The starting design was a 94-residue helical minibinder modelled against methylmalonyl-CoA epimerase. All structures and binding outcomes here were computed, and none came from an assay.

Target sequence: MILKIAHIGVAVKNVEEVEKLYSEVLGLPITGREVSRDNKVSFIPLGDTAIELLESVQPDGAIARHIEKRGEGIHHIALEVDNIESALEELKAKGVTLIDQKPRRGAHDSKIAFLHPKGTHGVLLELCESKKH

Starting design: GEEEEFFEGFARFLDEHGDSPEARLELAMEMIQYKALRSEGDPEVLAIVRRARRALEAAVGGDPRARARIAFRFLRAIDRRIERAEREEEAAGQ

Co-folded model of the target and the binder:
């Protein structure tokens, strides 16, 4: 079911400033940057996973709201699954509160679904199933 | 059916975690905002979220189950908009 941590999303006020910490101080590569309607994203690969720095494009978007309420820091943990439909059915049967009852499209044509943090001790968990091209 | 089962789960979630009309409003809005994750750049999604806040604030003093139904309709409206946007993208890519 769950295979690995796909990425850890980190809420930041300014991706370019935080990139300097990761690259210049921690010595980690920045291998990709994206801008969507929702977020500016920096990709920092680490082993079989990645850190994703997230800055809100929208002044009142989810990342901006997170920072206003909690400051900069970890926003969510994404868990790679082999079959997201089966994972959602199993978690629902076990009483986990789902944000998404069905998968929706994520980055790179992936399937994603969020779990509600009330059922996961305050951690916003994302399930993701990567897609082959 | 499946839709009503989903509503009953949502209503139960609000009852279990909200101990006042105001707490239930906040939980409902939080769920609506989480539903909009990764879609807040879509003007229609944003409009739904804004309408939901106004509608729920207006209903705070009313029947708890009726308020849960109002919130649920907004959750489903976001789901339908996301599904429609995905179908439009698939059609454009084909």
């Amino acid at each position: 079911m769950i295979l690995k941590i796909a990425h850890i999303g980190v809420a930041v006020k300014n991706v370019e400033e935080v990139e300097k910490l990761y690259s210049e101080v921690l010595g980690l590569p920045i291998t990709g940057r994206e801008v969507s309607r929702d977020n500016k994203v920096s990709f920092i690969p680490l082993g079989d996973t990645a850190i994703e720095l997230l800055e809100s494009v929208q002044p009142d978007g989810a990342i901006a709201r997170h920072i206003e309420k909690r400051g900069e820091g970890i926003h969510h943990i994404a868990l790679e699954v082999d079959n997201i439909e089966s994972a959602l059915e199993e978690l629902k049967a076990k009483g986990v509160t789902l944000i998404d009852q069905k998968p929706r499209r994520g980055a790179h044509d992936s399937k994603i679904a969020f779990l509600h943090p009330k059922g996961t001790h305050g951690v916003l968990l994302e399930l993701c199933e990567s897609k082959k091209h | 059916g499946e839709e009503e089962e989903f509503f009953e789960g949502f209503a139960r979630f609000l009852d279990e975690h909200g101990d006042s009309p105001e707490a239930r409003l906040e939980l409902a809005m939080e769920m609506i905002q989480y539903k909009a994750l990764r879609s807040e750049g879509d003007p229609e999604v944003l409009a739904i979220v804004r309408r939901a806040r106004r509608a729920l604030e207006a209903a705070v003093g009313g029947d708890p189950r009726a308020r849960a139904r109002i919130a649920f309709r907004f959750l489903r409206a976001i789901d339908r908009r996301i599904e429609r946007a995905e179908r439009e993208e698939e059609a454009a890519g084909q």

The binder's helices 1 and 2 lay against a patch around the target's Ile99, His116 and Lys118. The loop after helix 2 reached the target's strand residues His76, Phe114 and Glu126, while helix 4 met the target's Arg104 and Arg105. Each candidate mutated the working design, meaning the best binder so far, and was compared with it.

## Candidate 1: L27F

The binder's Leu27, in helix 2, only grazed the target's Lys118. With L27F, predicted affinity fell far below that of the working design. No reliable pose emerged, possibly because the rigid ring needed more room than leucine.

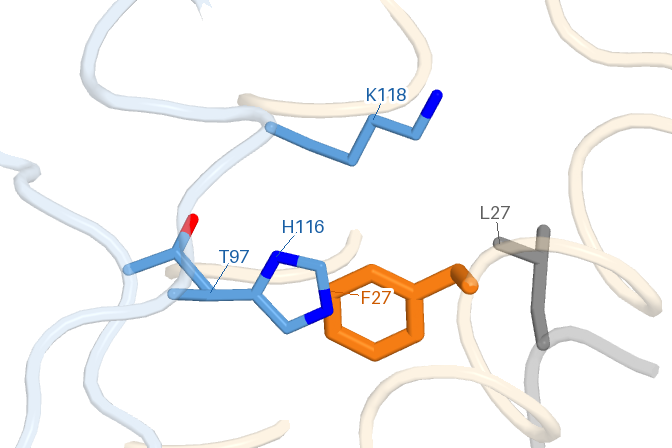
L27F near the target's Thr97, His116 and Lys118, with the old side chain gray, the new one orange and target residues blue. The close-ups each come from a single predicted structure, whose polar contacts are dashed; the description keeps to bonds found in a majority of the models.

## Candidate 2: E90L

In helix 4, the binder's Glu90 formed a salt bridge with the target's Arg105. Introducing E90L was predicted to lower binding sharply. The binder could not be placed with confidence, perhaps because leucine offered the arginine no opposite charge.

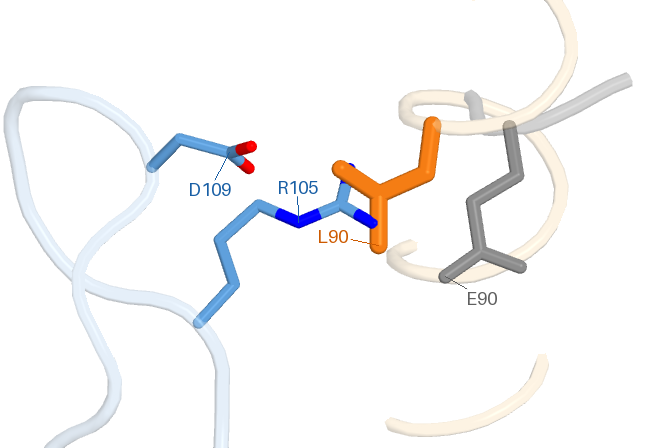
E90L overlaid on the earlier pose, beside the target's Arg105 and Asp109.

## Candidate 3: Q33D and A71P

The binder's Gln33, in helix 2, rested against the target's Arg65, while Ala71 in helix 4 had no lasting target contact. The double mutant behaved as a severely compromised binder in the model.

Asp33 formed a salt bridge with that arginine, and Pro71 stayed clear of the target. The pose shifted, however, and the binder's Phe6 lost the target's Gln101. Proline may have distorted helix 4, though neither mutation was tested alone.

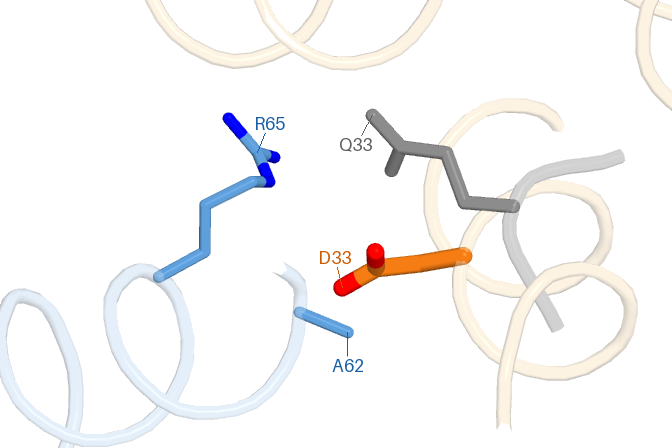
Q33D beside the target's Ala62 and Arg65.

## Candidate 4: Y34E and D42N

The binder's Tyr34, in helix 2, nestled among the target's Ile99, His116, Pro117 and Leu124; its loop residue Asp42 had no steady partner. With both mutations, computed affinity dropped steeply and the pose was uncertain. A charge probably suited this largely nonpolar patch poorly, although D42N could have contributed.

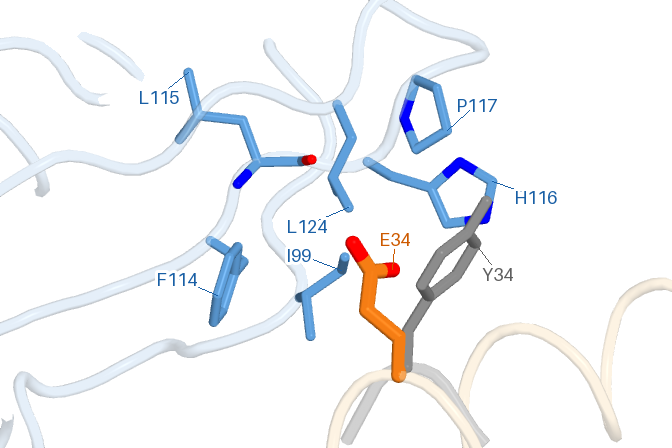
Y34E overlaid on the earlier pose, among the target's Ile99, His116, Pro117 and Leu124.

## Candidate 5: R38K

The binder's loop residue Arg38 hydrogen-bonded to the target's His76, lay against Phe114 and paired with Glu126. Introducing R38K was predicted to leave binding about the same. Lysine lost the hydrogen bond but kept the packing and salt bridge, suggesting that a long, positive side chain was enough. Arg38 was retained.

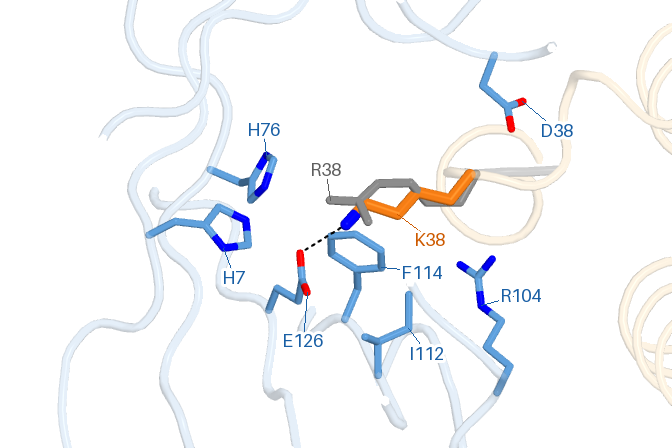
R38K with the target's His76, Phe114 and Glu126.

## Candidate 6: G41A

The backbone of the binder's loop residue Gly41 hydrogen-bonded to the target's Arg37 and Asp38. G41A behaved as a much weaker binder in the prediction, with no dependable pose. The loop may have needed a backbone conformation or close approach that glycine allowed more easily.

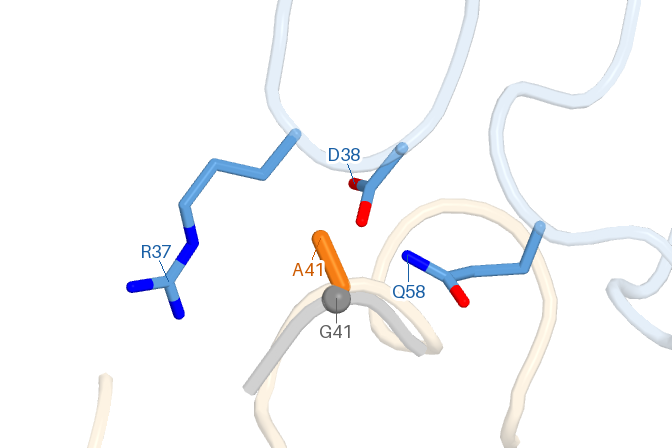
G41A near the target's Arg37, Asp38 and Gln58.

## Candidate 7: F13M and E90F

The binder's Phe13, in helix 1, pressed against the target's Thr97, His116 and Lys118, and its Glu90 paired with the target's Arg105. Predicted affinity decreased greatly with the two mutations, and no convincing complex formed. Losing the acid at 90 again may have hurt, but its effect could not be separated from losing the ring at 13.

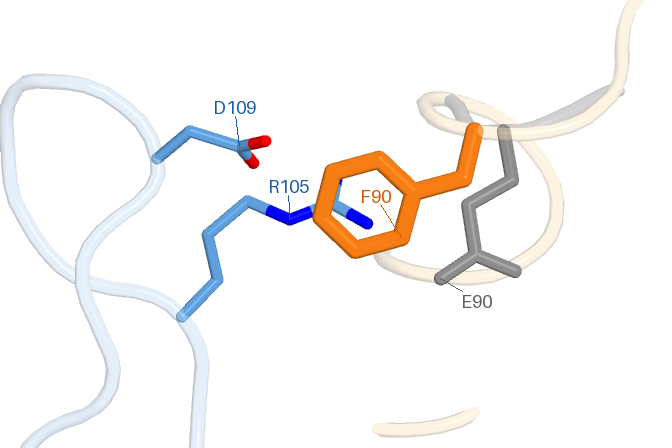
E90F overlaid on the earlier pose, near the target's Arg105 and Asp109.

## Candidate 8: F6M

The binder's Phe6, in helix 1, leaned on the target's Gln101. Introducing F6M was expected to weaken binding greatly. The placement became unreliable, suggesting that flexible methionine could not stand in for a flat aromatic surface.

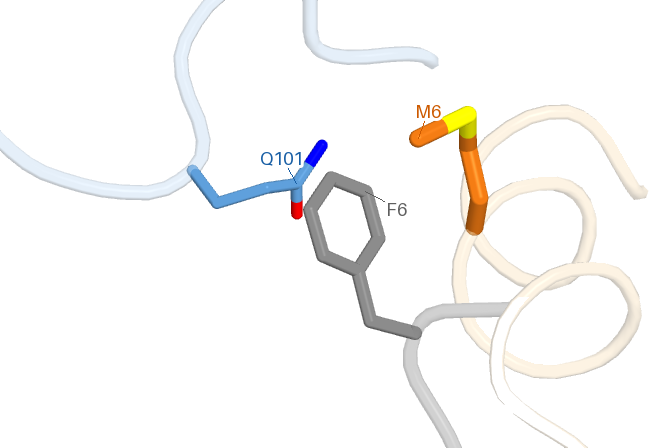
F6M beside the target's Gln101.

## Candidate 9: S39T

The binder's loop residue Ser39 brushed the target's Asp38 and Arg104. S39T behaved as an improved binder in the model and became the working design. Thr39 only skimmed the target's Arg104, so contacts did not explain the gain. Its branched side chain may have steadied the loop.

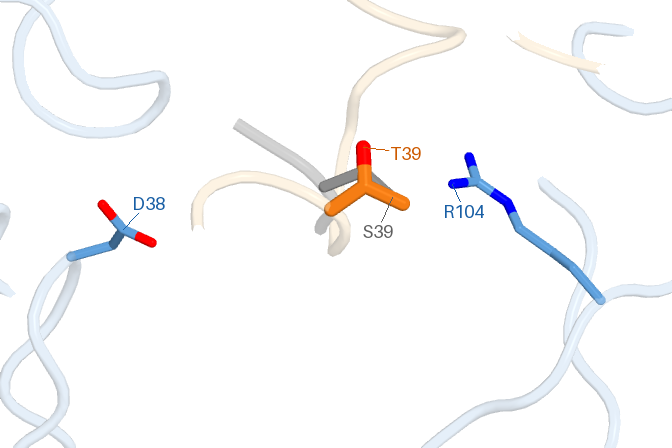
S39T near the target's Asp38 and Arg104.

## Candidate 10: Y34M and L37M

The binder's Tyr34 covered the target's Ile99 patch. Its loop residue Leu37 touched the target's Phe114 and made a backbone hydrogen bond to Arg104. With both mutated to methionine, computed affinity fell far below that of the working design.

Met34 kept the target's Ile99 and Pro117 but lost His116 and Leu124. Met37 preserved leucine's contacts and added the target's Ala62 and Leu124. The missing ring was a plausible cause, though it was not isolated.

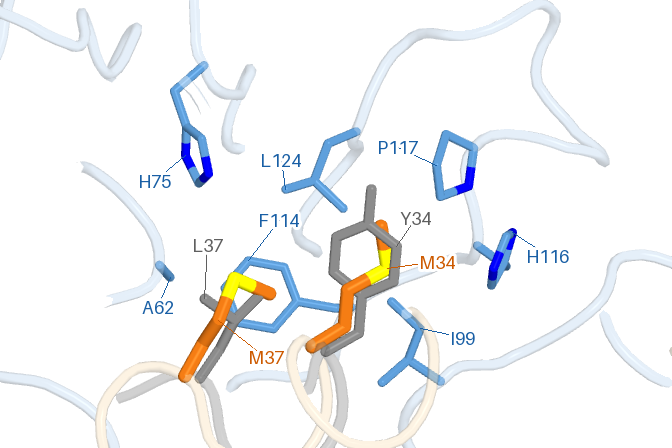
Y34M and L37M with the target's Ala62, Ile99, Phe114, His116, Pro117 and Leu124.

## Candidate 11: H17N and Q33D

The binder's His17, in helix 1, lay against the target's Lys118, and its Gln33 against the target's Arg65. Introducing both mutations was predicted to lower binding. Asn17 still touched the lysine, but this time Asp33 held no steady target contact. Aspartate may have been too short to engage the arginine reliably, although H17N might also have mattered.

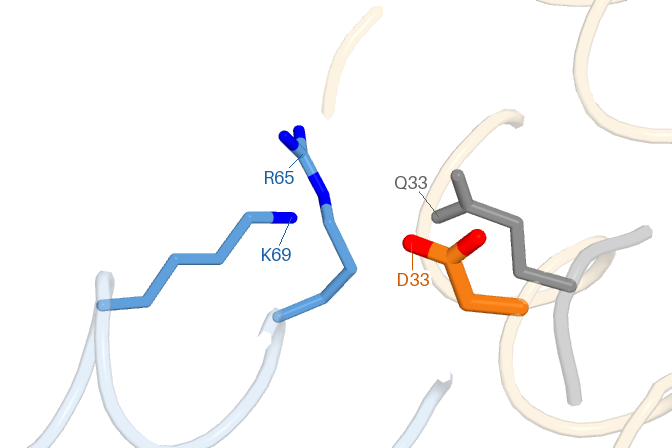
Q33D near the target's Arg65 and Lys69.

## Candidate 12: M31N

The binder's Met31, in helix 2, packed against the target's Ile99 and His116. M31N was modelled as a compromised binder. Asn31 hydrogen-bonded to the histidine but no longer reached the isoleucine, and the polar bond apparently did not repay the lost nonpolar packing.

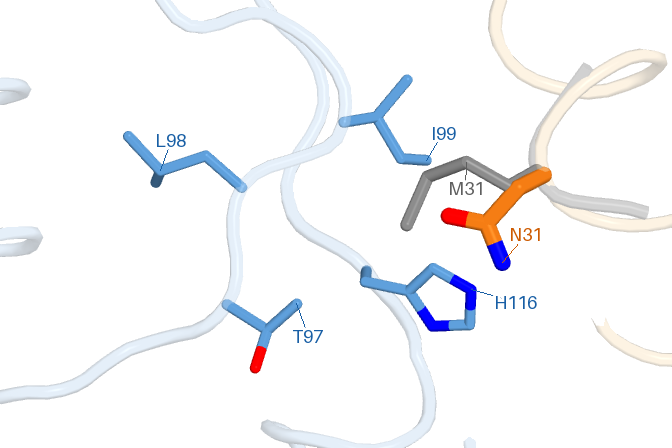
M31N with the target's Thr97, Leu98, Ile99 and His116.

## Candidate 13: L27P and E86D

In the working design, the binder's Leu27 now rested on the target's Lys118. Its Glu86, in helix 4, lay along the target's Arg104 and Arg105 and hydrogen-bonded to the latter's backbone. Predicted affinity decreased sharply with the pair of mutations.

Pro27 lost its target contact, and the shorter Asp86 held only Arg105. Proline may have disrupted helix 2, but either mutation could have been responsible.

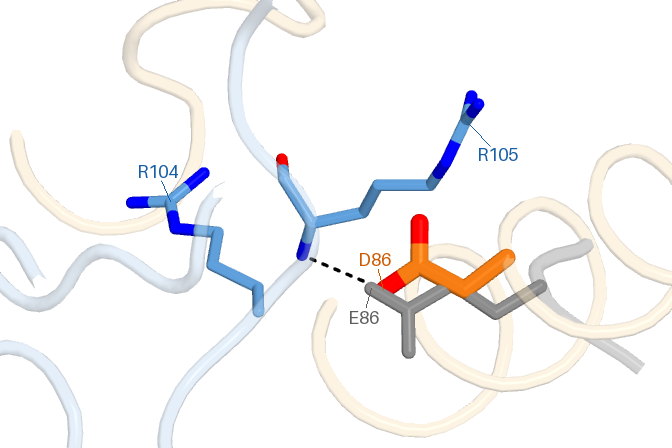
E86D beside the target's Arg104 and Arg105.

## Candidate 14: L27W

L27W put tryptophan where the binder's Leu27 met the target's Lys118. It was predicted to reduce binding severely and gave no trustworthy pose. Together with the phenylalanine and proline candidates, this suggested that the site needed a moderately sized, helix-friendly residue.

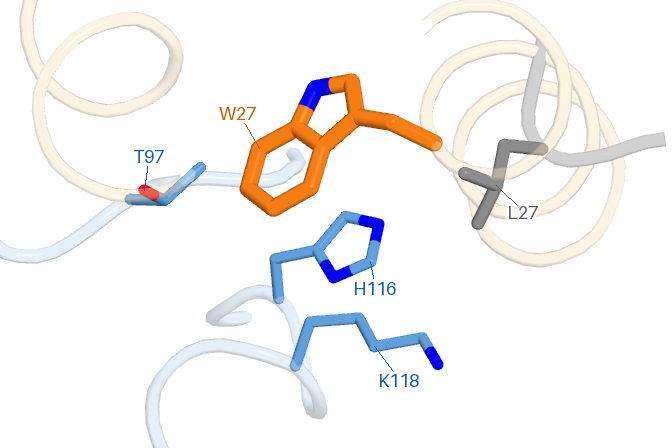
L27W near the target's Thr97, His116 and Lys118.

## Candidate 15: F6I and E40D

The binder's Phe6 touched the target's Gln101. Its loop residue Glu40 contacted the target's Ala62, hydrogen-bonding to its backbone, and sat near the target's similarly charged Asp38. The double mutant behaved as a far poorer binder in the model, without a settled pose. Ring loss at 6 would fit the F6M result, but shortening the acid at 40 could also have hurt.

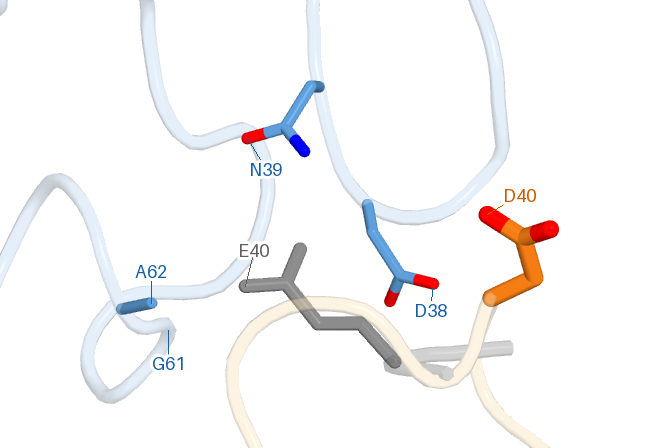
E40D overlaid on the earlier pose, near the target's Asp38, Gly61 and Ala62.

## Candidate 16: F6W and Y34F

The binder's Phe6 met the target's Gln101, while its Tyr34 sat among the target's Ile99, His116, Pro117 and Leu124. With both mutations, predicted affinity increased, and this candidate became the working design.

Both new rings kept the same partners. Nearby, the binder's Lys35 traded a hydrogen bond to the target's Ile99 backbone for packing against that residue. A broader ring at 6 or removal of the hydroxyl at 34 may have helped, but neither could be credited alone.

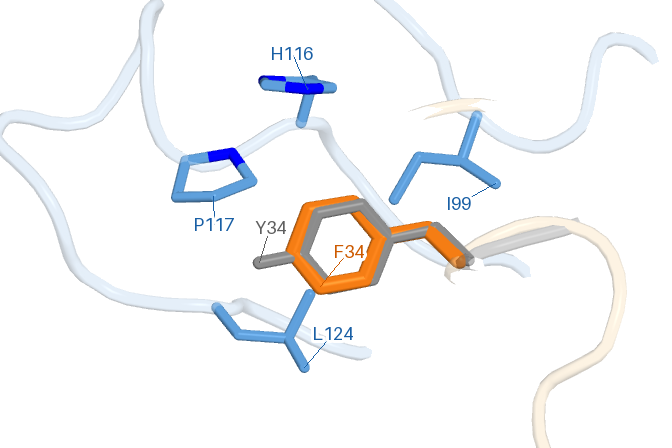
Y34F among the target's Ile99, His116, Pro117 and Leu124.

## Candidate 17: T39S

T39S restored serine where the binder's Thr39 lightly touched the target's Asp38 and Arg104. Introducing it was predicted to lower binding drastically, and the pose became uncertain. Such slight contacts offered no explanation, but the result again fitted a role for threonine in shaping the loop.

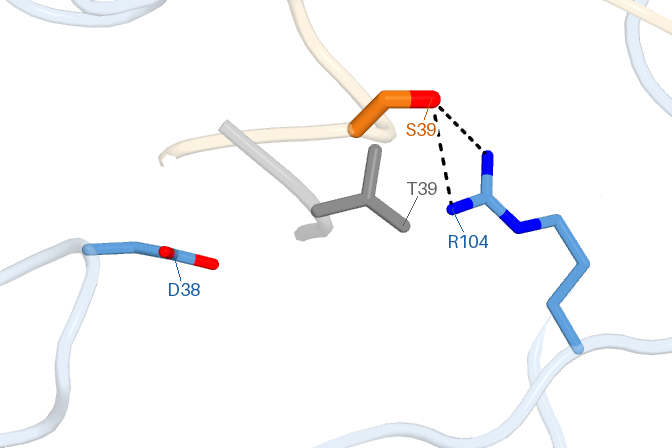
T39S near the target's Asp38 and Arg104.

## Candidate 18: F13H and D42E

The binder's Phe13 lay against the target's Thr97, His116 and Lys118, while its Asp42 had no persistent contact. The double mutant was modelled as a badly compromised binder with no credible placement. The smaller, more polar histidine may have packed less well, though D42E could not be ruled out.

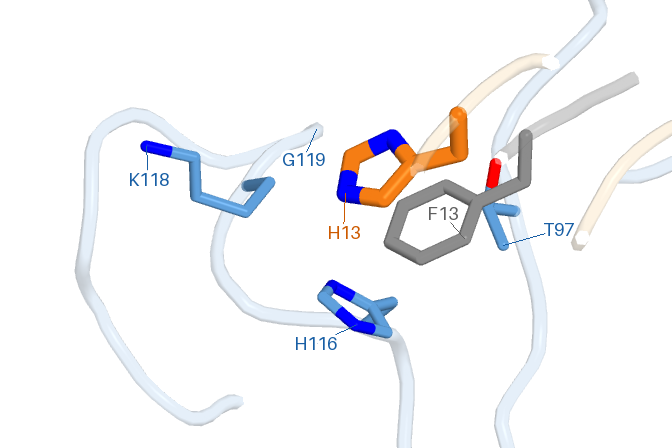
F13H with the target's Thr97, His116 and Lys118.

## The final design and what the target wants

Candidate 16 was the best overall, carrying F6W, Y34F and S39T. It was predicted to bind far better than the starting design, with a confidently modelled interface.

Final design: GEEEEWFEGFARFLDEHGDSPEARLELAMEMIQFKALRTEGDPEVLAIVRRARRALEAAVGGDPRARARIAFRFLRAIDRRIERAEREEEAAGQ

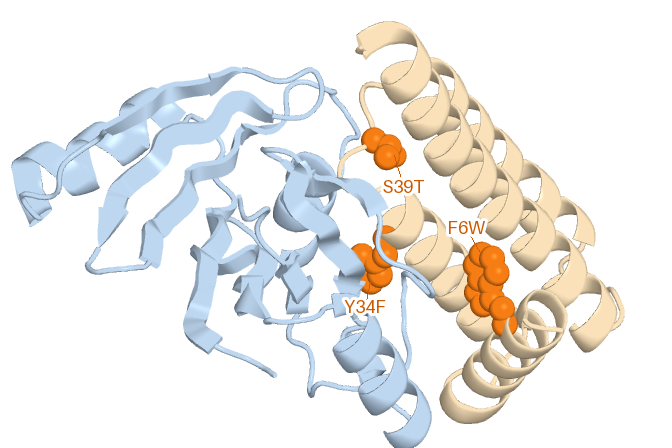
The final complex, with the target pale blue, the binder pale orange and side chains that differ from the start as orange spheres.

The predictions favored nonpolar packing around the target's Ile99 and His116, supplied by the binder's Phe13, Met31 and Phe34, and an aromatic ring at binder position 6 against the target's Gln101. Leucine remained preferred at binder position 27.

In the binder's loop, they favored threonine at 39, glycine at 41 and a long, positive side chain at 38, either arginine or lysine, facing the target's Phe114 and Glu126. On helix 4, they supported keeping glutamates near the target's Arg105. The binder's Glu86 and Glu89 made those contacts in the final model, and candidates lacking Glu90 had fared poorly.

The predictions argued against large rings at binder position 27, a short polar residue at 31 and a return to serine at 39. With less certainty, because the mutations came in pairs, they also discouraged helical prolines, aspartate at 33, shorter acids at 40 or 86, and replacing Phe13 or the ring at 34.